Substitutions in a nanobody against a Rhizobium recombinase

The target is a DDE-type integrase/transposase/recombinase from Rhizobium, possibly a single domain of it: PGDIWYLDEVVVKCAGEKSWLWRAVDQHGTVLEEILQKRRDKRDAAKRVLVALMKRYGFAPKRIITDKLRSY

The starting nanobody, numbered sequentially along its chain: QVQLVESGGGLVQAGDSLRLSCAASGRTDSNYYDGWFRQALGKEREFVAVIYRSFDFTYYTDSVKGRFTISRDNAKNTVYLQMNSLKPEDTAVYYCARPGSGEGGYYYKPGTWAYWGQGTQVTVSS

Structure prediction before any mutation:
Amino acid sequence: PGDIWYLDEVVVKCAGEKSWLWRAVDQHGTVLEEILQKRRDKRDAAKRVLVALMKRYGFAPKRIITDKLRSY
Amino acid sequence: QVQLVESGGGLVQAGDSLRLSCAASGRTDSNYYDGWFRQALGKEREFVAVIYRSFDFTYYTDSVKGRFTISRDNAKNTVYLQMNSLKPEDTAVYYCARPGSGEGGYYYKPGTWAYWGQGTQVTVSS
């Protein structure tokens, strides 16, 4: 994966229920991970995505960008 | 150049706690994250934990998750490893480490980390 990871949140509806799709993308535009959450907890969701990615790839990016997550 | 100095190791019994410290000196403008490794006798140096500076994020190897906590005091330029519920298998020399100014890397590989402390021995007896 790339050395810079961007975390983003998208609101989605499935069967009339609101959910939050968390997505991590590297600086090359590659989608690294997506996790669907029922509750909106930006800090916990972002951390869960990062834990999953680091475990999967064995990789620590130099930078993690969360500007769009407001709660950070 | 960055110099790292570990302290806080010792001899303890299973179930005990210890807190390790890693004091950093020198340049700090390229400090993106800090890590802890450990090396048991006869084994390769293995990753323990990492803490990011700008995003409140920590990550742990599975064998220590829930028992160890990595933290940072930016005012003191010091990183800590709080080790609770210690087990004999935690016996090792513990090293703190810091990446160079370049790219990120495969965190489990010691060769991707540029700066290392001298190590502090932690011995856990049963």
């Amino acid at each position: 994966p790339g050395d810079i990871w961007y975390l983003d949140e998208v609101v989605v509806k499935c069967a009339g229920e609101k959910s939050w799709l968390w997505r991590a993308v590297d600086q090359h535009g590659t989608v690294l991970e997506e996790i669907l959450q029922k509750r909106r907890d930006k800090r916990d969701a972002a951390k869960r995505v990062l834990v999953a990615l680091m475990k999967r790839y064995g990789f620590a990016p130099k930078r993690i960008i969360t500007d769009k997550l407001r709660s950070y | 150049q960055v110099q790292l100095v570990e302290s806080g190791g010792g001899l303890v019994q299973a179930g005990d706690s210890l807190r390790l410290s890693c004091a950093a000196s020198g340049r700090t403008d390229s400090n993106y994250y800090d890590g802890w490794f450990r090396q048991a006798l006869g084994k390769e140096r293995e990753f323990v934990a990492v803490i990011y500076r700008s995003f409140d994020f920590t990550y742990y190897t599975d064998s220590v998750k829930g028992r160890f906590t990595i933290s940072r005091d930016n005012a003191k330029n010091t990183v800590y490893l709080q080790m609770n519920s210690l087990k004999p298998e935690d016996t090792a020399v513990y090293y703190c480490a810091r990446p160079g100014s370049g790219e990120g890397g495969y965190y489990y590989k010691p060769g991707t980390w540029a700066y290392w402390g001298q190590g502090t021995q932690v011995t856990v007896s049963s």

Every structure and binding effect described here is inferred by computation, and none has been observed experimentally.

1. What happens if the starting nanobody, our template, changes phenylalanine 55 to isoleucine and tyrosine 107 to isoleucine? Prediction: affinity decreases. In CDR2, Ile55 keeps the target's Ile64 and Thr66 but loses Leu50. In CDR3, Ile107 lacks the hydroxyl that bonds to the backbone of target Met54, and stops touching Met54 and Phe59. Salt bridges to target Lys47 and Lys55 also disappear. The template stays.

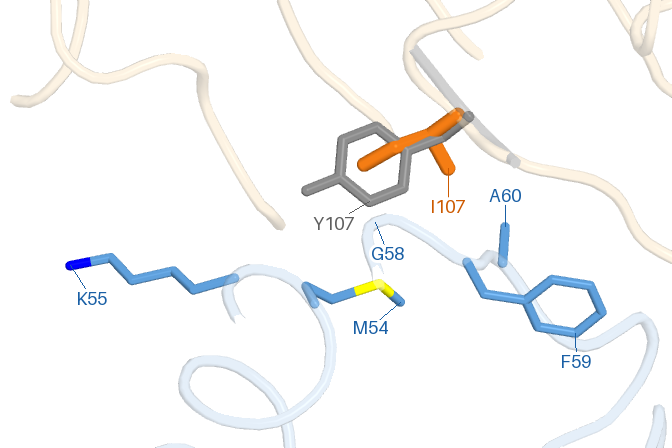
Tyrosine 107 to isoleucine near target Met54, Gly58 and Phe59, with the old side chain gray, the new one orange and target residues blue. These views use one predicted model apiece and draw its polar contacts as dashes; the description keeps to bonds found in a majority of the models.

2. How does the template respond to glycine 104 to tryptophan with tyrosine 108 to histidine? Prediction: binding weakens sharply, and no reliable pose emerges. Gly104 ordinarily bonds through its backbone to target Asp3, while Tyr108 rests on target Gly58. A bulky indole may not fit where this loop approaches so closely.

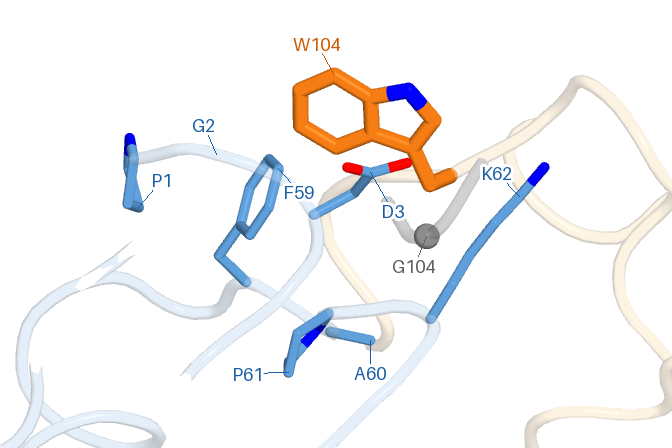
Glycine 104 to tryptophan, with target Asp3, Ala60 and Lys62.

3. What about tyrosine 33 to tryptophan, phenylalanine 55 to tyrosine and tyrosine 59 to asparagine? Prediction: the combination is harmful. Trp33 in CDR1 reaches more of the target, adding Met54 and Pro61, but Tyr55 trades target Ile64 and Thr66 for Lys47. Asn59 only grazes target Lys55, where tyrosine covers Val51, Met54 and Lys55. Binder Tyr52 also loses its hydrogen bond to target Pro61.

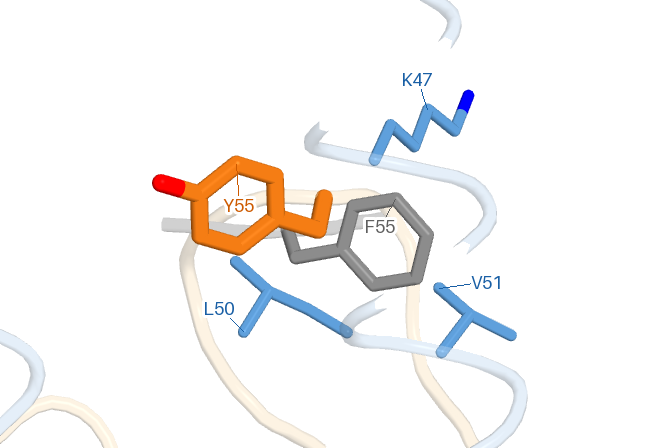
Phenylalanine 55 to tyrosine near target Lys47, Leu50 and Val51, with the old binder laid onto the new pose.

4. Suppose we combine aspartate 56 to tyrosine, tyrosine 59 to tryptophan and tyrosine 106 to leucine? Prediction: binding diminishes, with the placement uncertain. Tyrosine cannot reproduce Asp56's salt bridges to target Arg43 and Lys47, a plausible cost. The other substitutions alter side chains lying against the target's helix and its Phe59, so the blame cannot be apportioned.

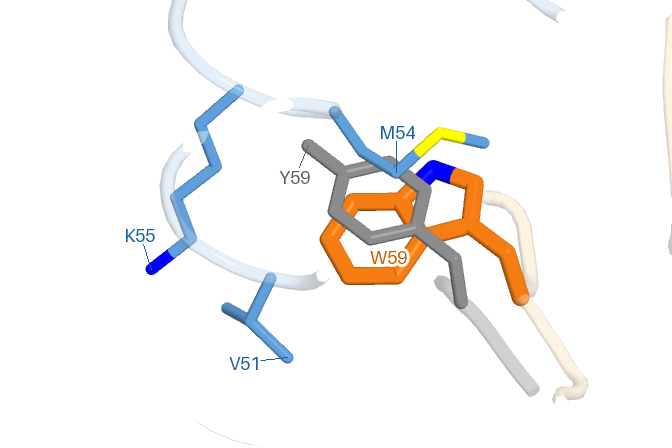
Tyrosine 59 to tryptophan beside target Val51, Met54 and Lys55.

5. What follows from phenylalanine 55 to lysine, phenylalanine 57 to methionine and glutamate 103 to asparagine? Prediction: affinity decreases greatly, leaving no trustworthy pose. The two phenylalanines cover a largely nonpolar target patch including Leu50, Val51, Met54 and Ile64, while Glu103 touches target Asp3. Putting lysine's charge on that patch, near the target's own Lys47, is probably costly.

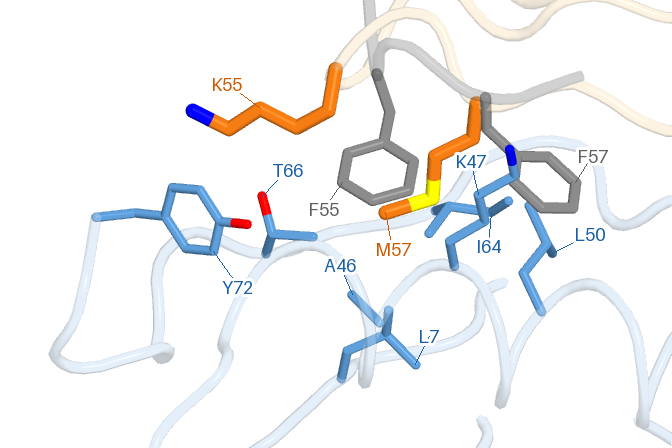
Phenylalanine 57 to methionine and phenylalanine 55 to lysine, with target Lys47, Leu50 and Ile64.

6. How does CDR3 fare with glycine 105 to valine, tyrosine 106 to glycine and tyrosine 107 to proline? Prediction: the set is very harmful, and the binder cannot be placed with confidence. In the template, this stretch pairs its backbone with target Gly58 and Ala60 and lays two rings against target Phe59. Both rings go, and proline has no amide hydrogen to donate, so the pairing may be disrupted too.

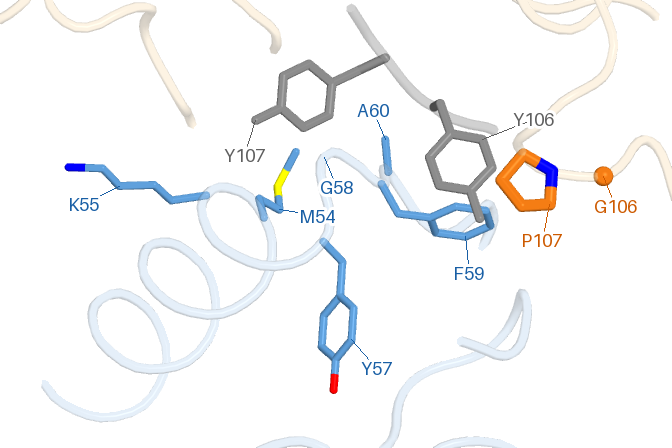
Tyrosine 107 to proline and tyrosine 106 to glycine near target Gly58, Phe59 and Ala60, with the variant laid onto the earlier pose.

7. And phenylalanine 55 to isoleucine, glutamate 103 to serine and glycine 105 to valine? Prediction: binding strengthens, and this design becomes the template. Ile55 sits against target Ile64 and Leu69, and neighboring Asp56 gains a backbone hydrogen bond with Leu69. Ser103 removes a negative charge beside target Asp3, perhaps easing repulsion. Val105 preserves the backbone bond to target Ala60, to which binder Tyr33 now also bonds. No substitution can claim the credit alone.

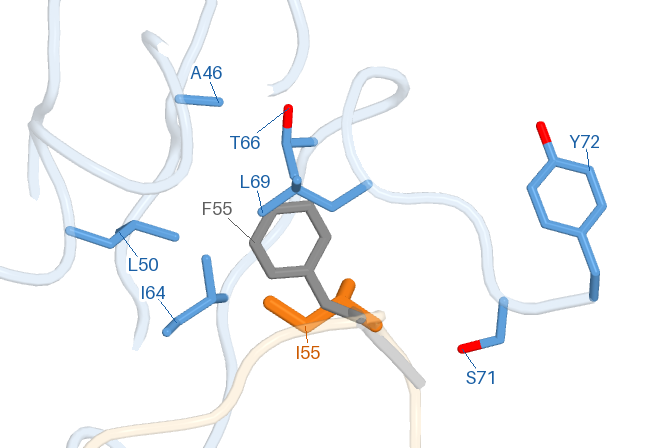
Phenylalanine 55 to isoleucine among target Leu50, Ile64, Thr66 and Leu69.

8. What do tyrosine 32 to serine, isoleucine 55 to leucine and tyrosine 108 to glycine do to the new template? Prediction: they diminish binding severely, with no dependable pose. The rings that rest on target Lys62 and Gly58 are gone, and the side chain facing target Ile64 and Leu69 branches differently. Even peripheral aromatic contacts may matter.

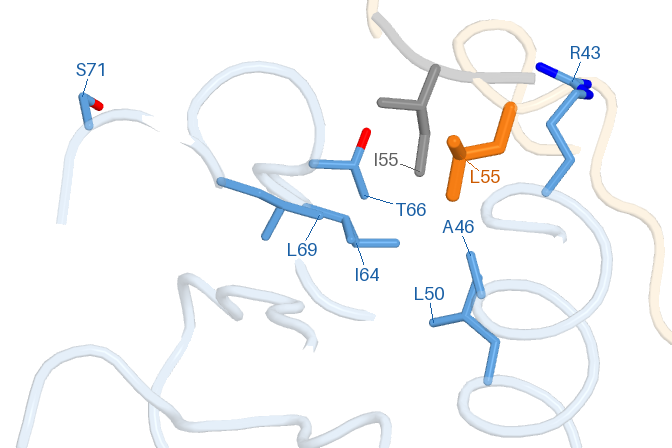
Isoleucine 55 to leucine, with target Leu50, Ile64 and Leu69.

9. What is the effect of valine 50 to asparagine with serine 103 to aspartate? Prediction: affinity decreases. Position 50 only brushes the target either way, but Asp103 brings a negative charge up against target Asp3, which suggests repulsion. Farther off, binder Asp56 loses its bonds to target Arg43 and Leu69.

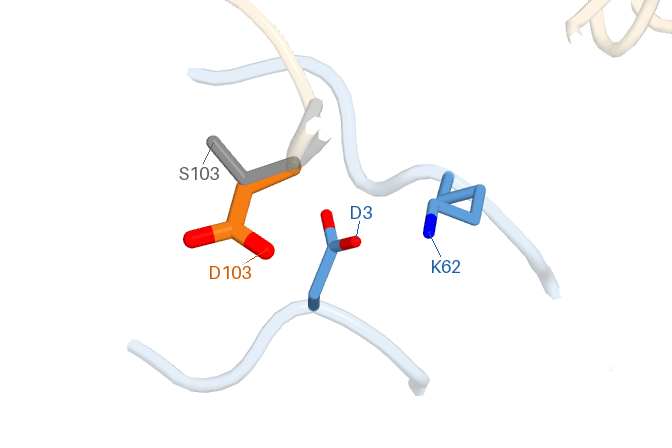
Serine 103 to aspartate beside target Asp3 and Lys62.

10. Where do tyrosine 33 to arginine, tyrosine 59 to threonine and glycine 102 to glutamine lead? Prediction: binding weakens markedly, and the binder shifts position. Arg33 and Gln102 make no lasting contact, whereas their predecessors bond to target Ala60 and Lys62. The short Thr59 keeps target Lys55 but no longer reaches Val51 or Met54. Several anchors appear to give way together.

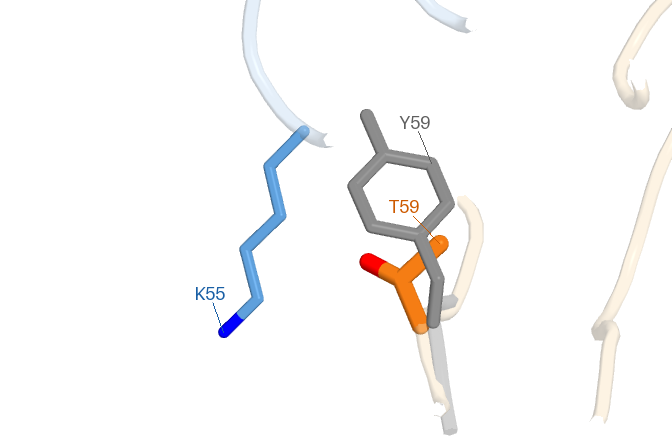
Tyrosine 59 to threonine near target Lys55, with the old binder laid onto the new pose.

11. How about aspartate 56 to proline, phenylalanine 57 to leucine and tyrosine 106 to phenylalanine? Prediction: together they are harmful. Phe106 still lies against target Phe59, so the trouble probably sits in CDR2. Pro56 forfeits both salt bridges and the backbone bond to target Leu69, and the smaller Leu57 holds target Leu50 but lets go of Val51 and Met54.

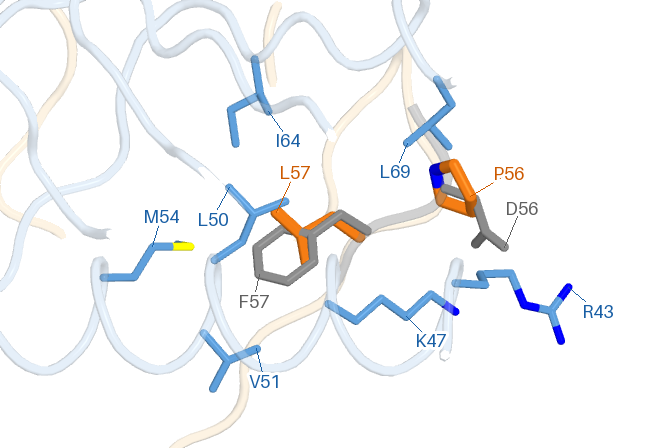
Phenylalanine 57 to leucine and aspartate 56 to proline, with target Arg43, Lys47, Leu50 and Met54.

12. What results from tyrosine 106 to arginine with tyrosine 107 to isoleucine? Prediction: binding diminishes. Arg106 only skims target Gly58 and Phe59. Ile107 retains tyrosine's packing partners and the backbone bond to target Gly58, but its side chain cannot hydrogen-bond to target Met54. Binder Asp56 also loses its links to target Arg43 and Leu69.

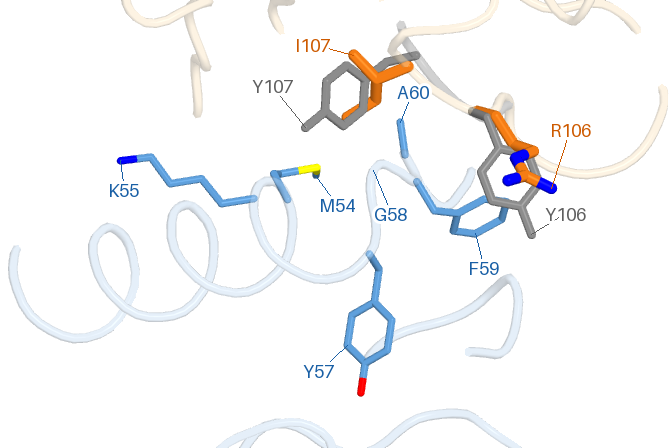
Tyrosine 107 to isoleucine and tyrosine 106 to arginine, with target Met54, Gly58 and Phe59.

13. What if we make arginine 53 to leucine, isoleucine 55 to leucine and valine 105 to leucine? Prediction: affinity decreases steeply. Position 53 gives up a faint touch on target Ser71, Leu55 keeps target Ile64 without Leu69, and Leu105 retains its backbone bond. These modest changes hardly explain the drop, but binder Tyr33 and Tyr52 also lose their hydrogen bonds to target Ala60 and Pro61.

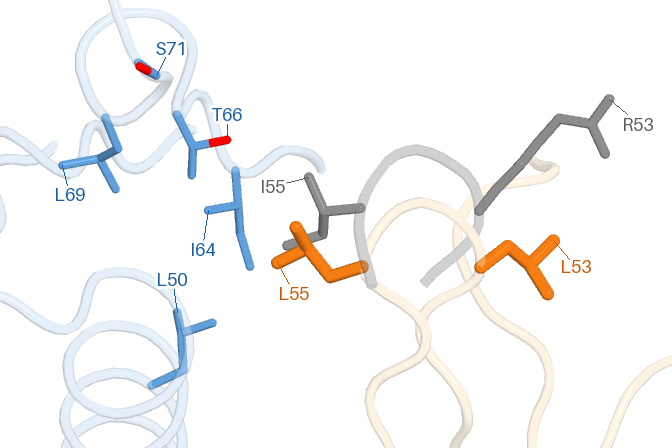
Isoleucine 55 to leucine and arginine 53 to leucine, with target Ile64, Leu69 and Ser71.

14. How does aspartate 56 to leucine with valine 105 to tyrosine turn out? Prediction: the pair is strongly harmful. Tyr105 keeps the backbone bond to target Ala60 and adds contact with Lys62. Leu56, however, abandons the salt bridges to target Arg43 and Lys47 and the bond to Leu69. A nonpolar side chain seems poorly suited to this positively charged site.

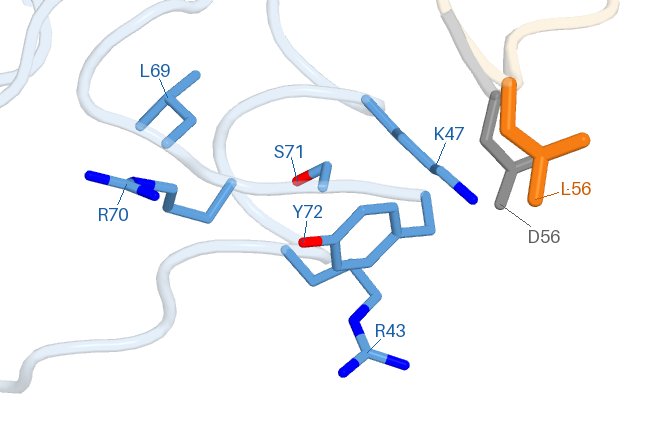
Aspartate 56 to leucine near target Arg43, Lys47 and Leu69.

15. What comes of tyrosine 33 to leucine and phenylalanine 57 to valine? Prediction: binding weakens. Leu33 has no hydroxyl to offer the backbone of target Ala60, and Val57 touches target Lys47 and Leu50 but falls short of Val51 and Met54. Binder Ile55 loses its packing as well. Being hydrophobic is apparently not enough without the reach of a ring.

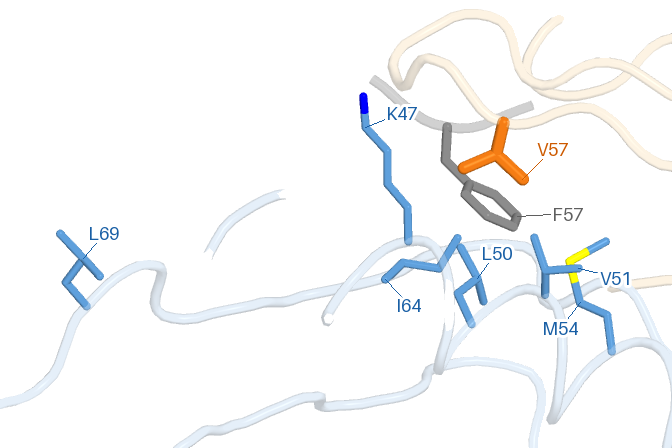
Phenylalanine 57 to valine, with target Lys47, Leu50, Val51 and Met54.

16. And phenylalanine 57 to glycine with tyrosine 107 to isoleucine? Prediction: binding diminishes drastically, and no credible pose is found. In the template, these rings meet target Met54 from two different loops. Removing both probably leaves the center of the interface poorly supported.

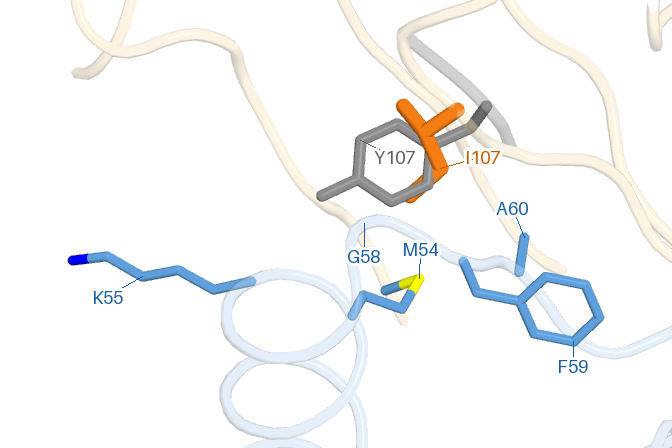
Tyrosine 107 to isoleucine, with target Met54, Gly58, Phe59 and Ala60.

17. What does serine 54 to tyrosine with tyrosine 106 to arginine do? Prediction: it boosts binding, and the design becomes the template. The contacts do not explain why. Tyr54 only brushes target Ser71, as serine does, and Arg106 touches target Phe59 more lightly than tyrosine. Binder Ser103 settles against target Asp3, while Tyr107 loses its backbone bond to Gly58. Since Arg106 also appears in design 12, the loss there may owe more to Ile107.

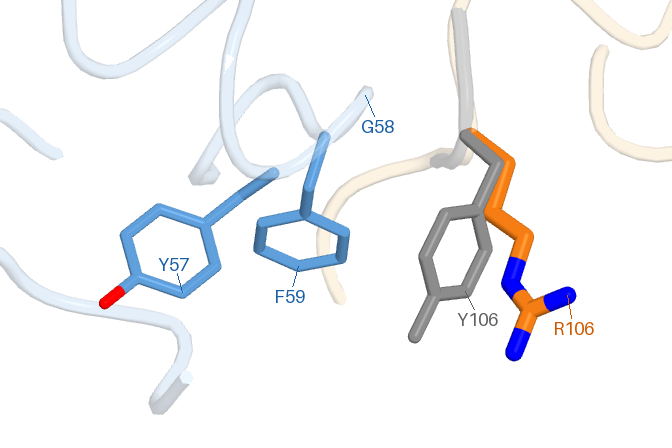
Tyrosine 106 to arginine beside target Tyr57, Gly58 and Phe59.

Design 17 is the best overall, with a confidently modelled interface and predicted binding far stronger than at the start. It carries Tyr54, Ile55, Ser103, Val105 and Arg106: QVQLVESGGGLVQAGDSLRLSCAASGRTDSNYYDGWFRQALGKEREFVAVIYRYIDFTYYTDSVKGRFTISRDNAKNTVYLQMNSLKPEDTAVYYCARPGSGSGVRYYKPGTWAYWGQGTQVTVSS

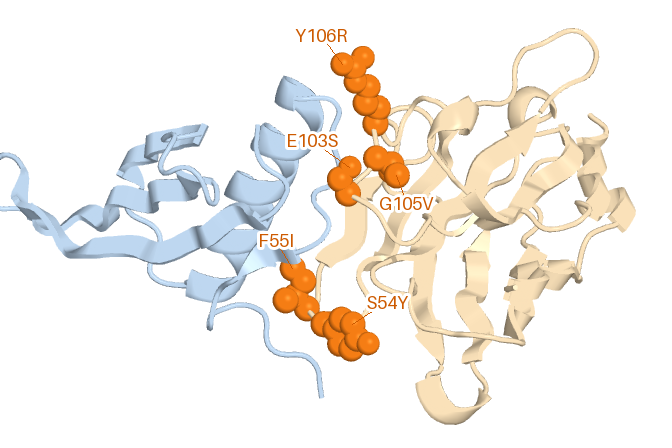
The final complex, with the target pale blue, the binder pale orange and side chains that differ from the start as orange spheres.

What does this target want? Substitutions always come in groups here, so each preference is an inference. The predictions favor aromatic binder residues, Phe57, Tyr59 and Tyr107, over the target's helical patch around Met54, with Ile55 against target Ile64 and Leu69. They favor acidic side chains opposite the target's positive charges: Asp56 facing Arg43 and Lys47, and framework Asp62 facing Lys55.

Binder tyrosines 33, 52 and 107 supply hydrogen bonds to the target's backbone, and Tyr32 and Tyr108 cover the edges. In CDR3, the predictions favor glycines at 102 and 104, a small neutral residue at 103 beside target Asp3, and a backbone bond from 105 to target Ala60. Position 106 can do without its ring. They disfavor shrinking the central aromatics, removing the charge at 56, or placing a charge at 55, an acid at 103 or proline in the contact loops.